Variants of an antibody Fv on the helical face of ribosomal protein bS20

The binder covers a strongly basic, largely helical face of the small ribosomal subunit protein bS20, which helps to organise ribosomal RNA. Two helical stretches supply most of this surface. Lysines and arginines crowd it, a hydrophobic strip runs between them, and a few acidic and polar residues lie at its edge. The structures and binding effects described here were all computed; none was measured.

Target sequence (bS20): MANIKTAKKMILVHERRRKRNVSVKTRIKNVFKAAIATLEKENSAEVRAQSLSAASSTIDKAVAKGIVHKNKAARRKSRLARKINAANAQA
Starting design (VH and VL): VH: QVQLVQSGAEVKKPGASVKVSCKASGFTFTNYNIHWVRQAPGQRLEWMGWINPSNGNTIYDAKFQGRVTITRDTSASTAYMELSSLRSEDTAVYYCARSYYGFSIFGVWGQGTLVTVSS VL: DIVMTQSPDSLAVSLGERATINCKSSQSILDSDLDLEALAWYQQKPGQPPKLLIYWVDSRRSGVPDRFSGSGSGTDFTLTISSLQAEDVAVYYCKQYHSLNTFGGGTKVEIK

Co-folded model of the target and the binder:
């Protein structure tokens, strides 16, 4: 009987965590897409650098929360940074 | 404003070659890859290849390898697509397109060039 | 070579109603380093070049009306027009850009 109350509590905890993780992953995708969007037009290096910084900060916070593995985050940041930095060097 | 302006329509006989130009304006030509895409009447869009205007490097779709040559003239901000050994099935509208920097997302398109191959 | 298959080939929809276009890739189009699927949607009206609507599955290009939305994951993707307008009569193409570039066969959208 005590296990039923504990089991119900654990279901609520898992659902709350799942919703948070989905929200965080969606935010990461959105800031990455926003940074990629700066590559459509010739934007200032400052605009592109700000978008890269926002994407990097967002994914680093997700690593700190244990939502994204650090090695995956590092690869995602590196690929995005290479694209943004190359575009800025051409400007 | 950013735009791509293509050369005019062409009528060719089988076995000939055609060279279509694509002049860029409103952006730094060497910073963006230029792609070529064709569309036969009533058919799907068909990617042919691209050029990196900064170094002249190209990649072609296997279907066109050996018949297509994509070049550029950086001083004229112009890309070219030449298709050789023309056949009637090469009758199509040929488009150039500029991709996003670093990704093949086609945000700017030329107006298209009709190439008609008939005997 | 990645094949893109669209359905239906044509679609007739009443003004103000929902149009749904499906696109399926023959294999994964996930960019694993970015964790994004490389899928774009283009609109083409007669006598005009294609126009980019959506990229990375669901990112609407600036200036594209919000009645256009994209969704999907894996190999199954959808373009939705939530309330069809007269100016939306066109052929719609999906395109993968994970490995080279492959367009779908197109879906013609008409007013019923």
């Amino acid at each position: 009987m005590a296990n039923i109350k504990t089991a119900k509590k654990m279901i609520l905890v898992h659902e709350r965590r799942r919703k948070r993780n989905v929200s965080v992953k969606t935010r990461i995708k959105n800031v990455f897409k926003a940074a990629i969007a700066t590559l459509e037009k010739e934007n200032s290096a400052e605009v592109r650098a700000q978008s890269l910084s926002a994407a990097s900060s967002t994914i680093d916070k997700a690593v700190a929360k244990g939502i994204v593995h650090k090695n995956k985050a590092a690869r995602r940041k590196s690929r995005l940074a290479r694209k943004i930095n190359a575009a800025n060097a051409q400007a | 404003q950013v735009q791509l302006v293509q050369s005019g329509a062409e009528v060719k006989k089988p076995g000939a070659s055609v060279k279509v130009s694509c002049k860029a304006s409103g952006f730094t030509f060497t910073n963006y890859n230029i792609h070529w895409v064709r569309q036969a009447p009533g058919q799907r869009l068909e990617w042919m290849g691209w050029i990196n205007p900064s170094n002249g490097n190209t990649i072609y779709d296997a279907k066109f390898q050996g018949r297509v040559t994509i070049t550029r003239d950086t001083s004229a901000s112009t890309a070219y697509m030449e298709l050789s050994s023309l056949r009637s099935e090469d009758t199509a509208v040929y488009y150039c397109a500029r991709s996003y920097y670093g990704f093949s997302i086609f945000g700017v398109w030329g107006q298209g060039t009709l190439v008609t191959v008939s005997s | 070579d990645i094949v893109m298959t669209q359905s239906p080939d044509s679609l007739a929809v009443s003004l103000g109603e929902r149009a749904t276009i499906n696109c399926k890739s023959s294999q994964s189009i996930l960019d694993s380093d970015l964790d994004l699927e490389a899928l774009a949607w283009y609109q083409q009206k007669p006598g005009q070049p294609p126009k980019l609507l959506i990229y990375w599955v669901d990112s609407r290009r600036s200036g594209v009306p919000d009645r256009f939305s994209g969704s999907g994951s894996g190999t199954d993707f959808t373009l939705t027009i939530s309330s069809l307008q007269a100016e939306d009569v066109a052929v719609y193409y999906c395109k993968q850009y994970h490995s080279l570039n492959t367009f779908g066969g197109g879906t013609k959208v008409e007013i019923k």

Binder residues carry the prefix H: or L:, target residues carry none, and numbering is sequential along each chain. In the starting model the heavy chain lay over I36, L39, E40, E42, K83 and Q90, with H:Y100, H:Y101 and H:F103 of CDR-H3 at the centre. The light chain set the acids L:D31, L:D33, L:D35 and L:D58 against K33, K72, R75, R76 and R79, while L:L34, L:L36 and L:W56 covered F32, I36, L80 and the lysine side chains.

1. The variant H:Y32E+H:Y100G+L:W56F was a poorer predicted binder than the starting design, which was retained. In CDR-H1, H:Y32 had contacted E42 and hydrogen-bonded to its backbone; E32 kept only a faint contact with Q90. G100 lost the tyrosine's contacts with L39 and E40, whereas L:F56 still covered I36 and gained a backbone hydrogen bond to K33. An acid placed near E42 probably suffered from like charge.

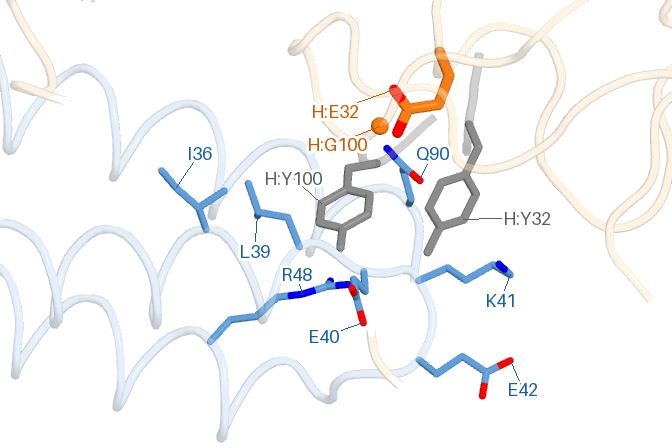
Close-up of H:Y32E and H:Y100G with target residues L39, E40, E42 and Q90; the old side chain is gray, the new one orange and the target blue. In every panel, a dashed line is a polar contact in that particular model; the text goes by what most predictions agree on, which may be fewer bonds.

2. H:G102D+L:D33E+L:D35G was far inferior by the score, and the starting design stood. H:G102 had made a backbone hydrogen bond to K83, L:D33 a salt bridge with R75, and L:D35 salt bridges with K72 and R76. The variant's modelled pose was too uncertain to yield contacts. Loss of the acid at L:35, which faced two basic residues, is a plausible contributor, but the three mutations were not separated.

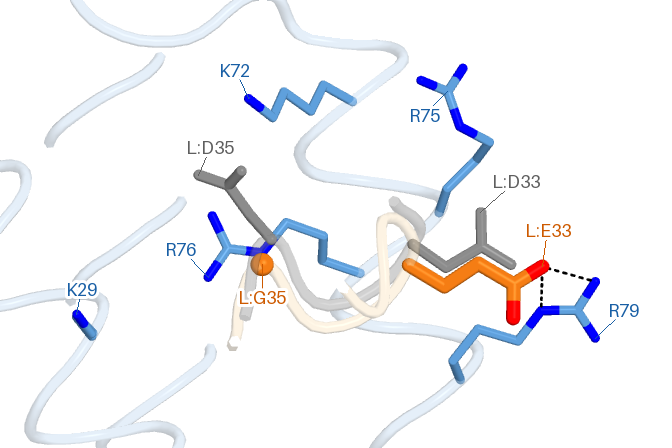
Close-up of L:D33E and L:D35G with target residues K72, R75, R76 and R79.

3. H:F103W+L:D33W was also a far poorer predicted binder, and nothing was carried forward. H:F103, in CDR-H3, had filled the space beside I36, L39 and K83, and L:D33 had paired with R75. Again the model gave no reliable placement, so the new contacts are unknown. Tryptophan is larger than either residue it replaced, and may have been hard to accommodate.

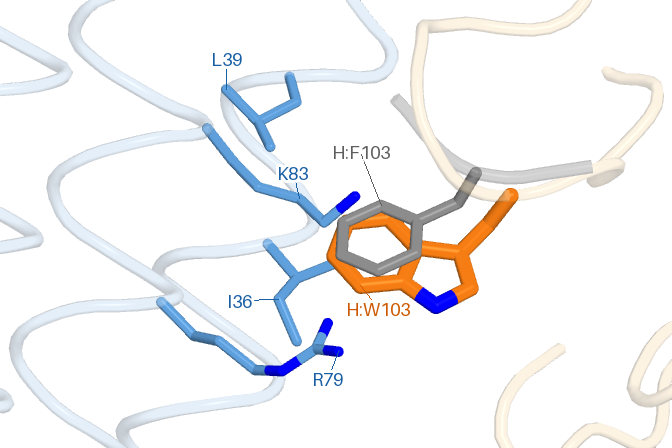
Close-up of H:F103W with target residues I36, L39 and K83.

4. H:N31K+L:W56L was superior by the score and became the best design so far. In CDR-H1, H:N31 had rested on Q90; K31 lightly touched E42, Q90 and A91. In CDR-L2, L56 kept the tryptophan's contacts with K33 and I36 and added a backbone hydrogen bond to K33. The smaller hydrophobic side chain probably suited this spot, although the two mutations arrived together and contacts from H:Y101 to L39 and from L:L34 to F32 were lost.

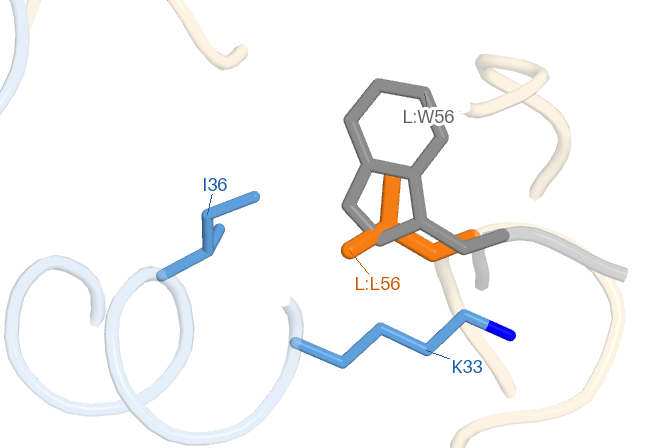
Close-up of L:W56L with target residues K33 and I36.

5. H:Y100I+H:Y101G+L:L36A was a far poorer predicted binder than the best design so far, which was kept. I100 still covered L39 and E40 but lost the tyrosine's contact and hydrogen bond with R48. G101 gave up only a slight contact with Q90. In CDR-L1, A36 retained a trace of contact with K33 and none with K29, and L:L34 moved from R79 and L80 to I36. Alanine was probably too small to replace L:L36.

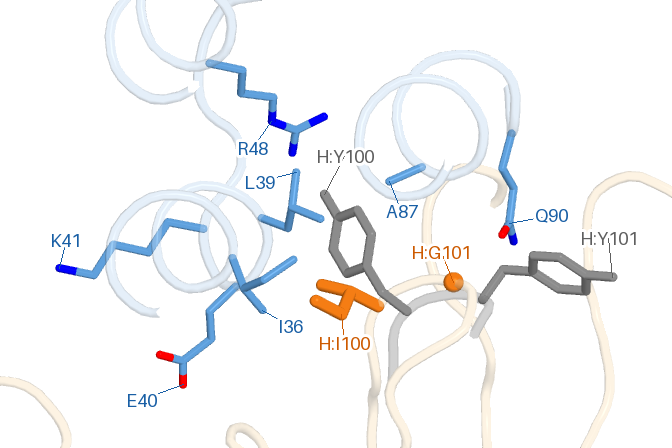
Close-up of H:Y100I and H:Y101G with target residues L39, E40, R48 and Q90.

6. L:L36Q+L:Y55L was likewise far inferior by the score and was dropped. Q36 contacted and hydrogen-bonded to K33 but left K29. The framework residue L:Y55 had only grazed A37, and L55 lost even that. L:L34 again left R79 and L80 for I36, and the backbone hydrogen bond from H:G102 to K83 disappeared. A polar amide was probably a weak substitute for leucine, despite its new hydrogen bond.

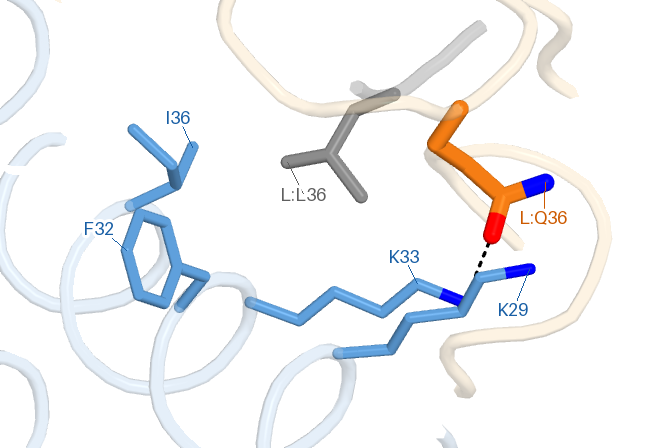
Close-up of L:L36Q with target residues K29, F32, K33 and I36.

7. H:Y100V+L:D33L scored about level with the best design so far, which was left unchanged. V100 stayed against L39 and reached A87, but lost E40 and R48. L33 lay along R75 and R79, where the aspartate had touched R79 alone. Elsewhere L:L34 gained F32 and K83, while L:L56 lost its backbone hydrogen bond to K33. Gains and losses may simply have offset one another, with V100 preserving a hydrophobic contact.

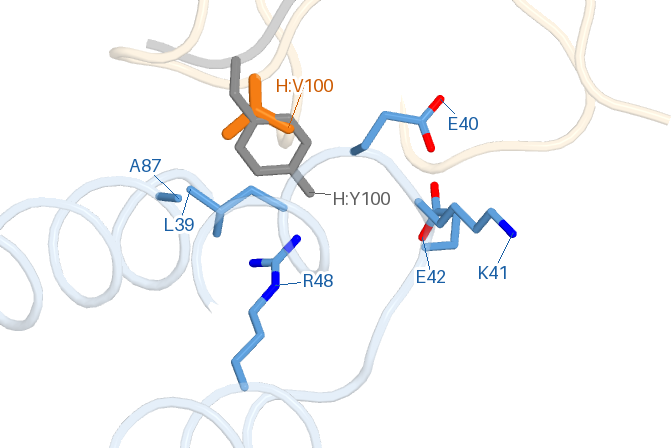
Close-up of H:Y100V with target residues L39, E40, R48 and A87.

8. H:K31S+H:N52H+L:L34D was a far poorer predicted binder and was not adopted. S31 rested on Q90, but H52, in CDR-H2, lost the asparagine's hydrogen bond to that residue. D34 kept the backbone hydrogen bond to R76 and lost the leucine's contacts with R79 and L80. Hydrogen bonds from H:T30, H:Y32 and H:G102 went too. Aspartate, small and charged, was probably a poor replacement for leucine beside L80.

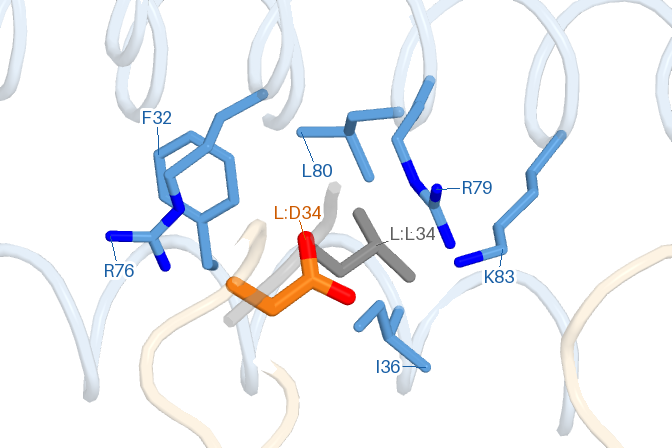
Close-up of L:L34D with target residues R76, R79 and L80.

9. H:Y32D+L:D31E+L:D35W was far inferior by the score, so the best design so far remained. Before mutation, H:Y32 touched E42 and hydrogen-bonded to its backbone, L:D31 paired with R79, and L:D35 paired with R76. No dependable pose emerged for the variant. Replacing L:D35 with uncharged tryptophan removed an acid from a basic patch, a likely but unisolated cost.

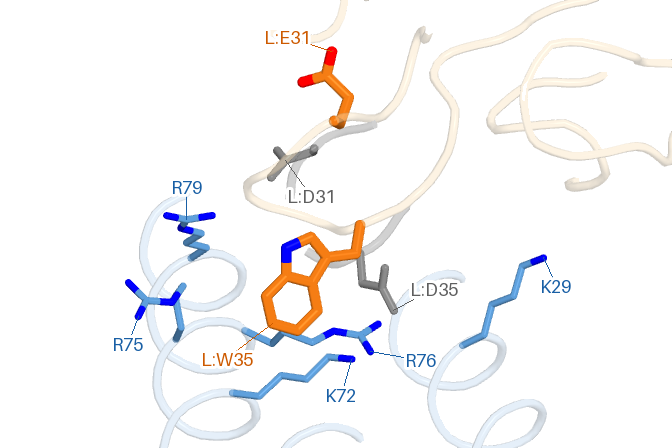
Close-up of L:D35W and L:D31E with target residues K72, R75, R76 and R79.

10. L:D31E+L:D58R was a far poorer predicted binder, and neither mutation was retained. L:D31 had formed a salt bridge with R79, and L:D58, in CDR-L2, one with K33. The resulting model was again too uncertain to interpret. At L:58 the change put a positive charge where an acid had faced a lysine, so repulsion is a reasonable suspicion; the effect of the longer acid at L:31 cannot be told apart.

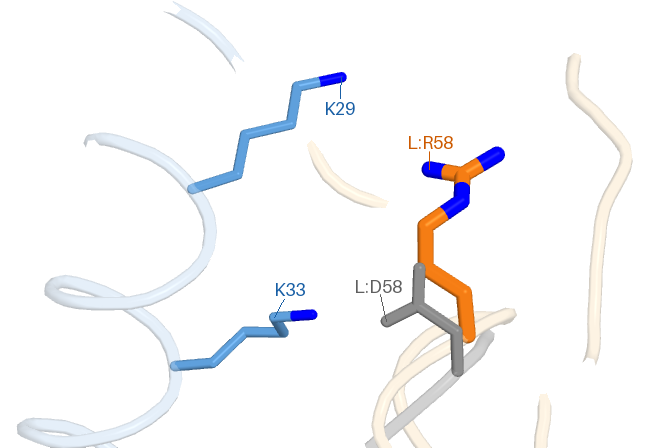
Close-up of L:D58R with target residues K29 and K33.

11. L:L36Y+L:D58G was far inferior by the score and was set aside. Y36 moved onto I36 and lost both K29 and K33, while G58 kept only a marginal contact with K33 in place of the salt bridge. H:K31 gained a backbone hydrogen bond to Q90, but H:Y32 lost its bond to the backbone of E42. Loss of the acid facing K33 probably contributed.

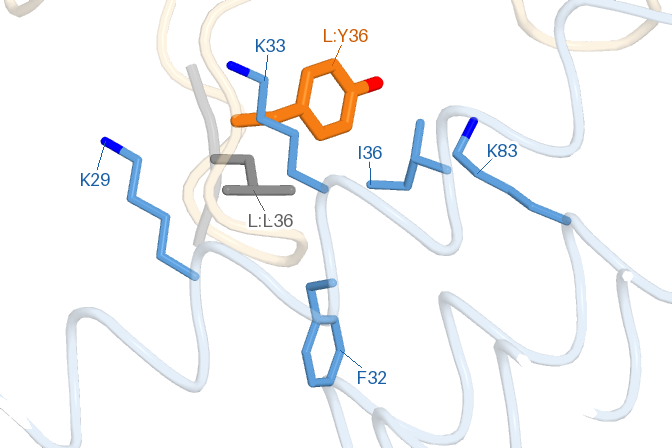
Close-up of L:L36Y with target residues K29, K33 and I36.

12. H:T28I+H:F103Y was a poorer predicted binder, and the best design so far stood. In CDR-H1, H:T28 had hydrogen-bonded to E42 through both backbone and side chain; I28 made only a slight contact there. Y103 remained on I36 and K83 but lost L39. Isoleucine's side chain cannot form hydrogen bonds, which may account for part of the decline.

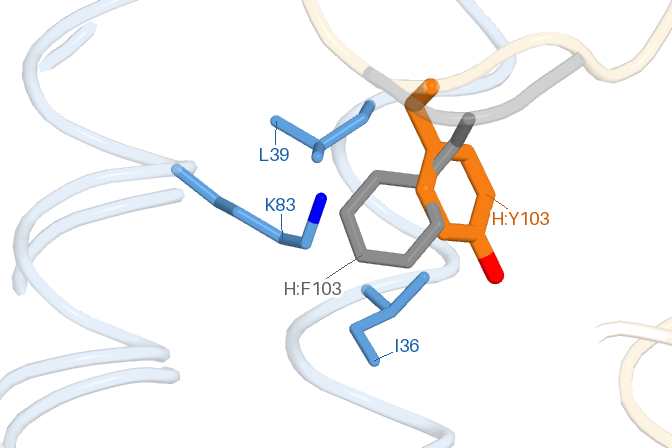
Close-up of H:F103Y with target residues I36, L39 and K83.

13. H:Y100F+H:G102S+L:D33E was superior by the score and became the best design so far. F100 kept L39 and E40 while giving up R48. S102 retained the backbone hydrogen bond to K83 and added side-chain contact and a hydrogen bond to that lysine's backbone. E33 formed salt bridges with R79 and R82, where the aspartate had only touched R79. The longer acid probably suited this arginine-rich patch, though no single mutation can be credited.

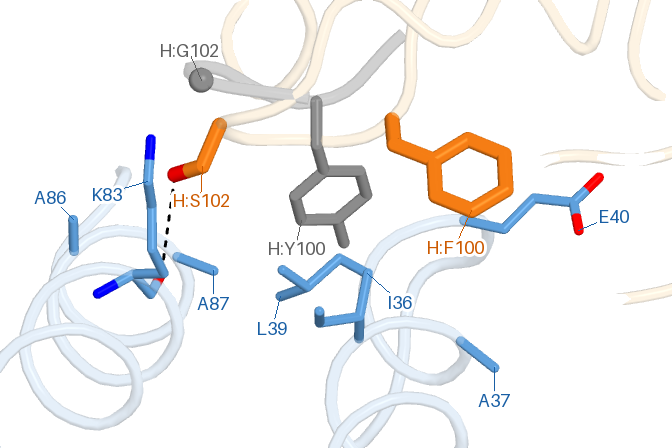
Close-up of H:Y100F and H:G102S with target residues L39, E40 and K83.

14. H:F100Q+L:L56R was a poorer predicted binder and was not carried forward. Q100 left L39 for K41, hydrogen-bonding to its backbone and still touching E40. R56 formed a salt bridge with E40 but lost the leucine's contacts with K33 and I36. Around E42, H:T28 lost its side-chain hydrogen bond, and H:Y32 exchanged its bond to the backbone for one to the side chain. Like charge between R56 and K33 probably offset some of the new pairing.

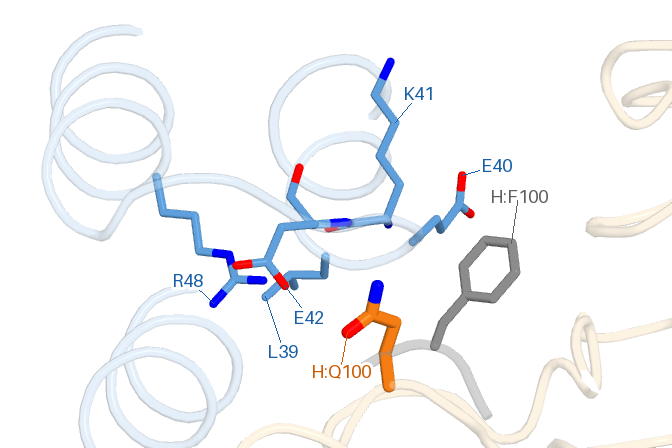
Close-up of H:F100Q, with the old binder laid onto the new pose, and target residues L39, E40 and K41.

15. H:F27I+H:R98P+H:F100G was far inferior by the score and was rejected. I27 touched E42 as slightly as the phenylalanine had. P98 lost the arginine's hydrogen bond to the backbone of E40, and G100 lost contact with L39 and E40. Hydrogen bonds from H:T30, H:Y32 and H:Y101 also vanished. Two CDR-H3 side chains that had engaged the target were thus replaced by ones too small or too inert to do so, the likeliest reason for the fall.

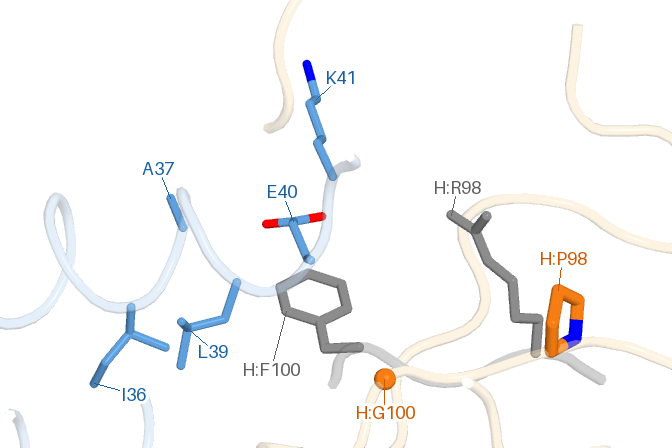
Close-up of H:F100G and H:R98P with target residues L39, E40 and K41.

16. H:F27Q+L:L36I+L:R61E was a far poorer predicted binder, leaving the best design so far in place. Q27 lost its faint contact with E42. I36 in the light chain touched K33 and the target's I36 but not K29. E61, in CDR-L2, paired with K41 instead of E40. H:Y32 and H:T28 lost contacts with E42, while H:F100 gained K41 and E42. Reversing the charge at L:61 probably disfavoured the approach to E40.

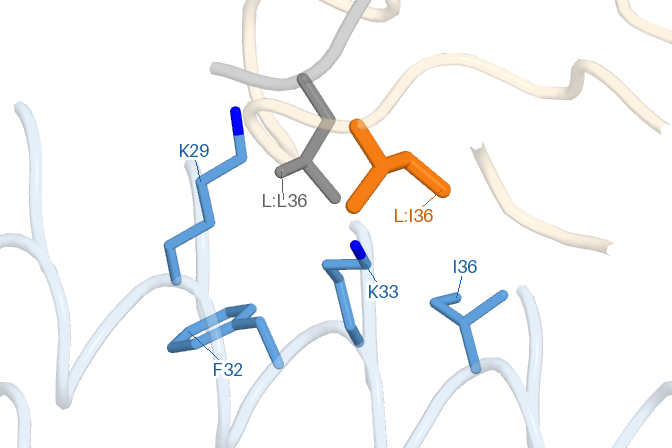
Close-up of L:L36I with target residues K29, K33 and I36.

17. H:Y32F+H:Y101G was superior by the score and became the best design so far. F32 lost the hydrogen bond to the backbone of E42 but lay against K41 and E42. G101 kept only a light contact with L39, losing the tyrosine's contacts with A86, A87 and Q90. H:K31 now met E42, H:N33 hydrogen-bonded to Q90, and H:S102 kept one hydrogen bond to K83 in place of its earlier contacts. Retaining an aromatic ring at H:32 may have helped, but the contacts do not fully explain the gain.

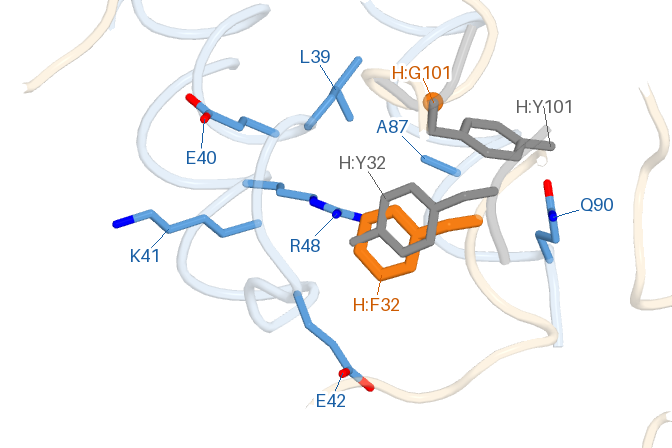
Close-up of H:Y32F and H:Y101G with target residues L39, K41, E42, A87 and Q90.

18. H:S54T+L:R61G was on a par with the best design so far by the score, and neither mutation was adopted. In CDR-H2, T54 turned a slight contact into a fuller one with Q90 and a hydrogen bond to the backbone of A91. G61 lost the salt bridge with E40, though neighbouring L:S62 gained a hydrogen bond to it. These exchanges may roughly have cancelled.

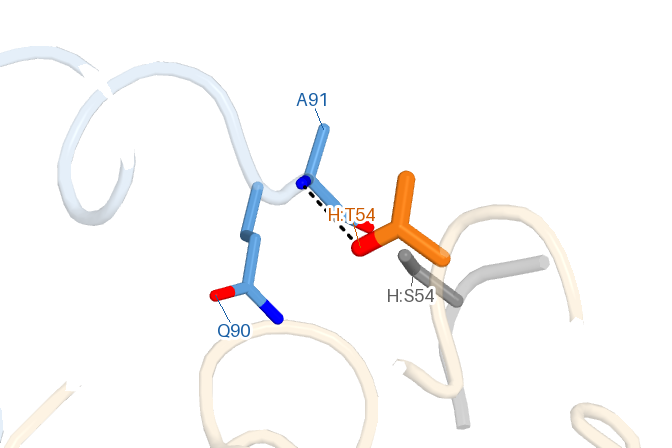
Close-up of H:S54T with target residues Q90 and A91.

The best design overall was therefore the variant from paragraph 17, predicted to bind far better than the starting design. It combined H:N31K, H:Y32F, H:Y100F, H:Y101G, H:G102S, L:D33E and L:W56L.

Final design (VH and VL): VH: QVQLVQSGAEVKKPGASVKVSCKASGFTFTKFNIHWVRQAPGQRLEWMGWINPSNGNTIYDAKFQGRVTITRDTSASTAYMELSSLRSEDTAVYYCARSFGSFSIFGVWGQGTLVTVSS VL: DIVMTQSPDSLAVSLGERATINCKSSQSILDSELDLEALAWYQQKPGQPPKLLIYLVDSRRSGVPDRFSGSGSGTDFTLTISSLQAEDVAVYYCKQYHSLNTFGGGTKVEIK

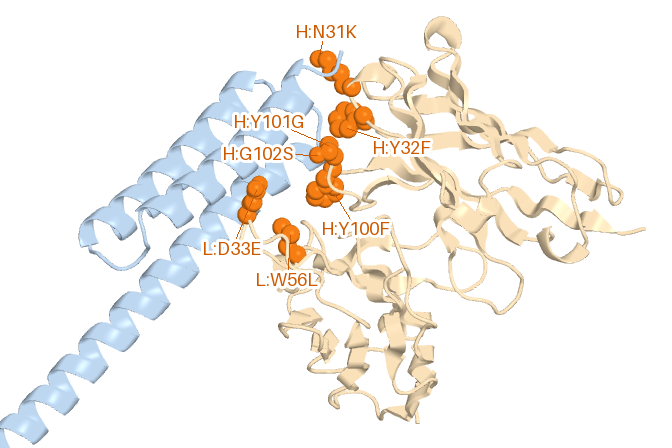
The whole final complex, with the target pale blue, the binder pale orange and the side chains that differ from the start shown as orange spheres.

What this target wants from a binder, as far as the predictions show, is acidity from the light chain and hydrophobic contact from both chains. They favoured acids at L:33, L:35 and L:58, facing R79 and R82, K72 and R76, and K33 respectively. At L:33 glutamate belonged to a successful combination, but it also appeared in a failed one, and leucine was tolerated. Both replacements of L:D35, and both of L:D58, accompanied large losses, always alongside other mutations. L:D31 paired with R79, and glutamate there fared badly twice, also in company.

Among hydrophobic positions, L:L36 looked the least forgiving: alanine, glutamine, tyrosine and isoleucine all coincided with large losses, though never alone. Leucine was favoured at L:34, and at L:56 over the tryptophan, phenylalanine and arginine also modelled. On the heavy chain, the predictions favoured phenylalanine at H:103 and a hydrophobic, preferably aromatic, residue at H:100 against L39; glycine and glutamine there accompanied poorer scores. H:101 could be glycine in the final context.

Near E42, they favoured an aromatic residue at H:32, hydrogen-bonding threonine at H:28 and lysine at H:31, and disfavoured acids at H:32. H:R98 appeared worth keeping for E40, whereas L:R61 was less clearly needed: glycine was tolerated there, but glutamate belonged to a failed combination. The main things to avoid were basic residues facing K33, the loss of acids from the arginine-rich patch, and small or polar substitutes along the hydrophobic strip.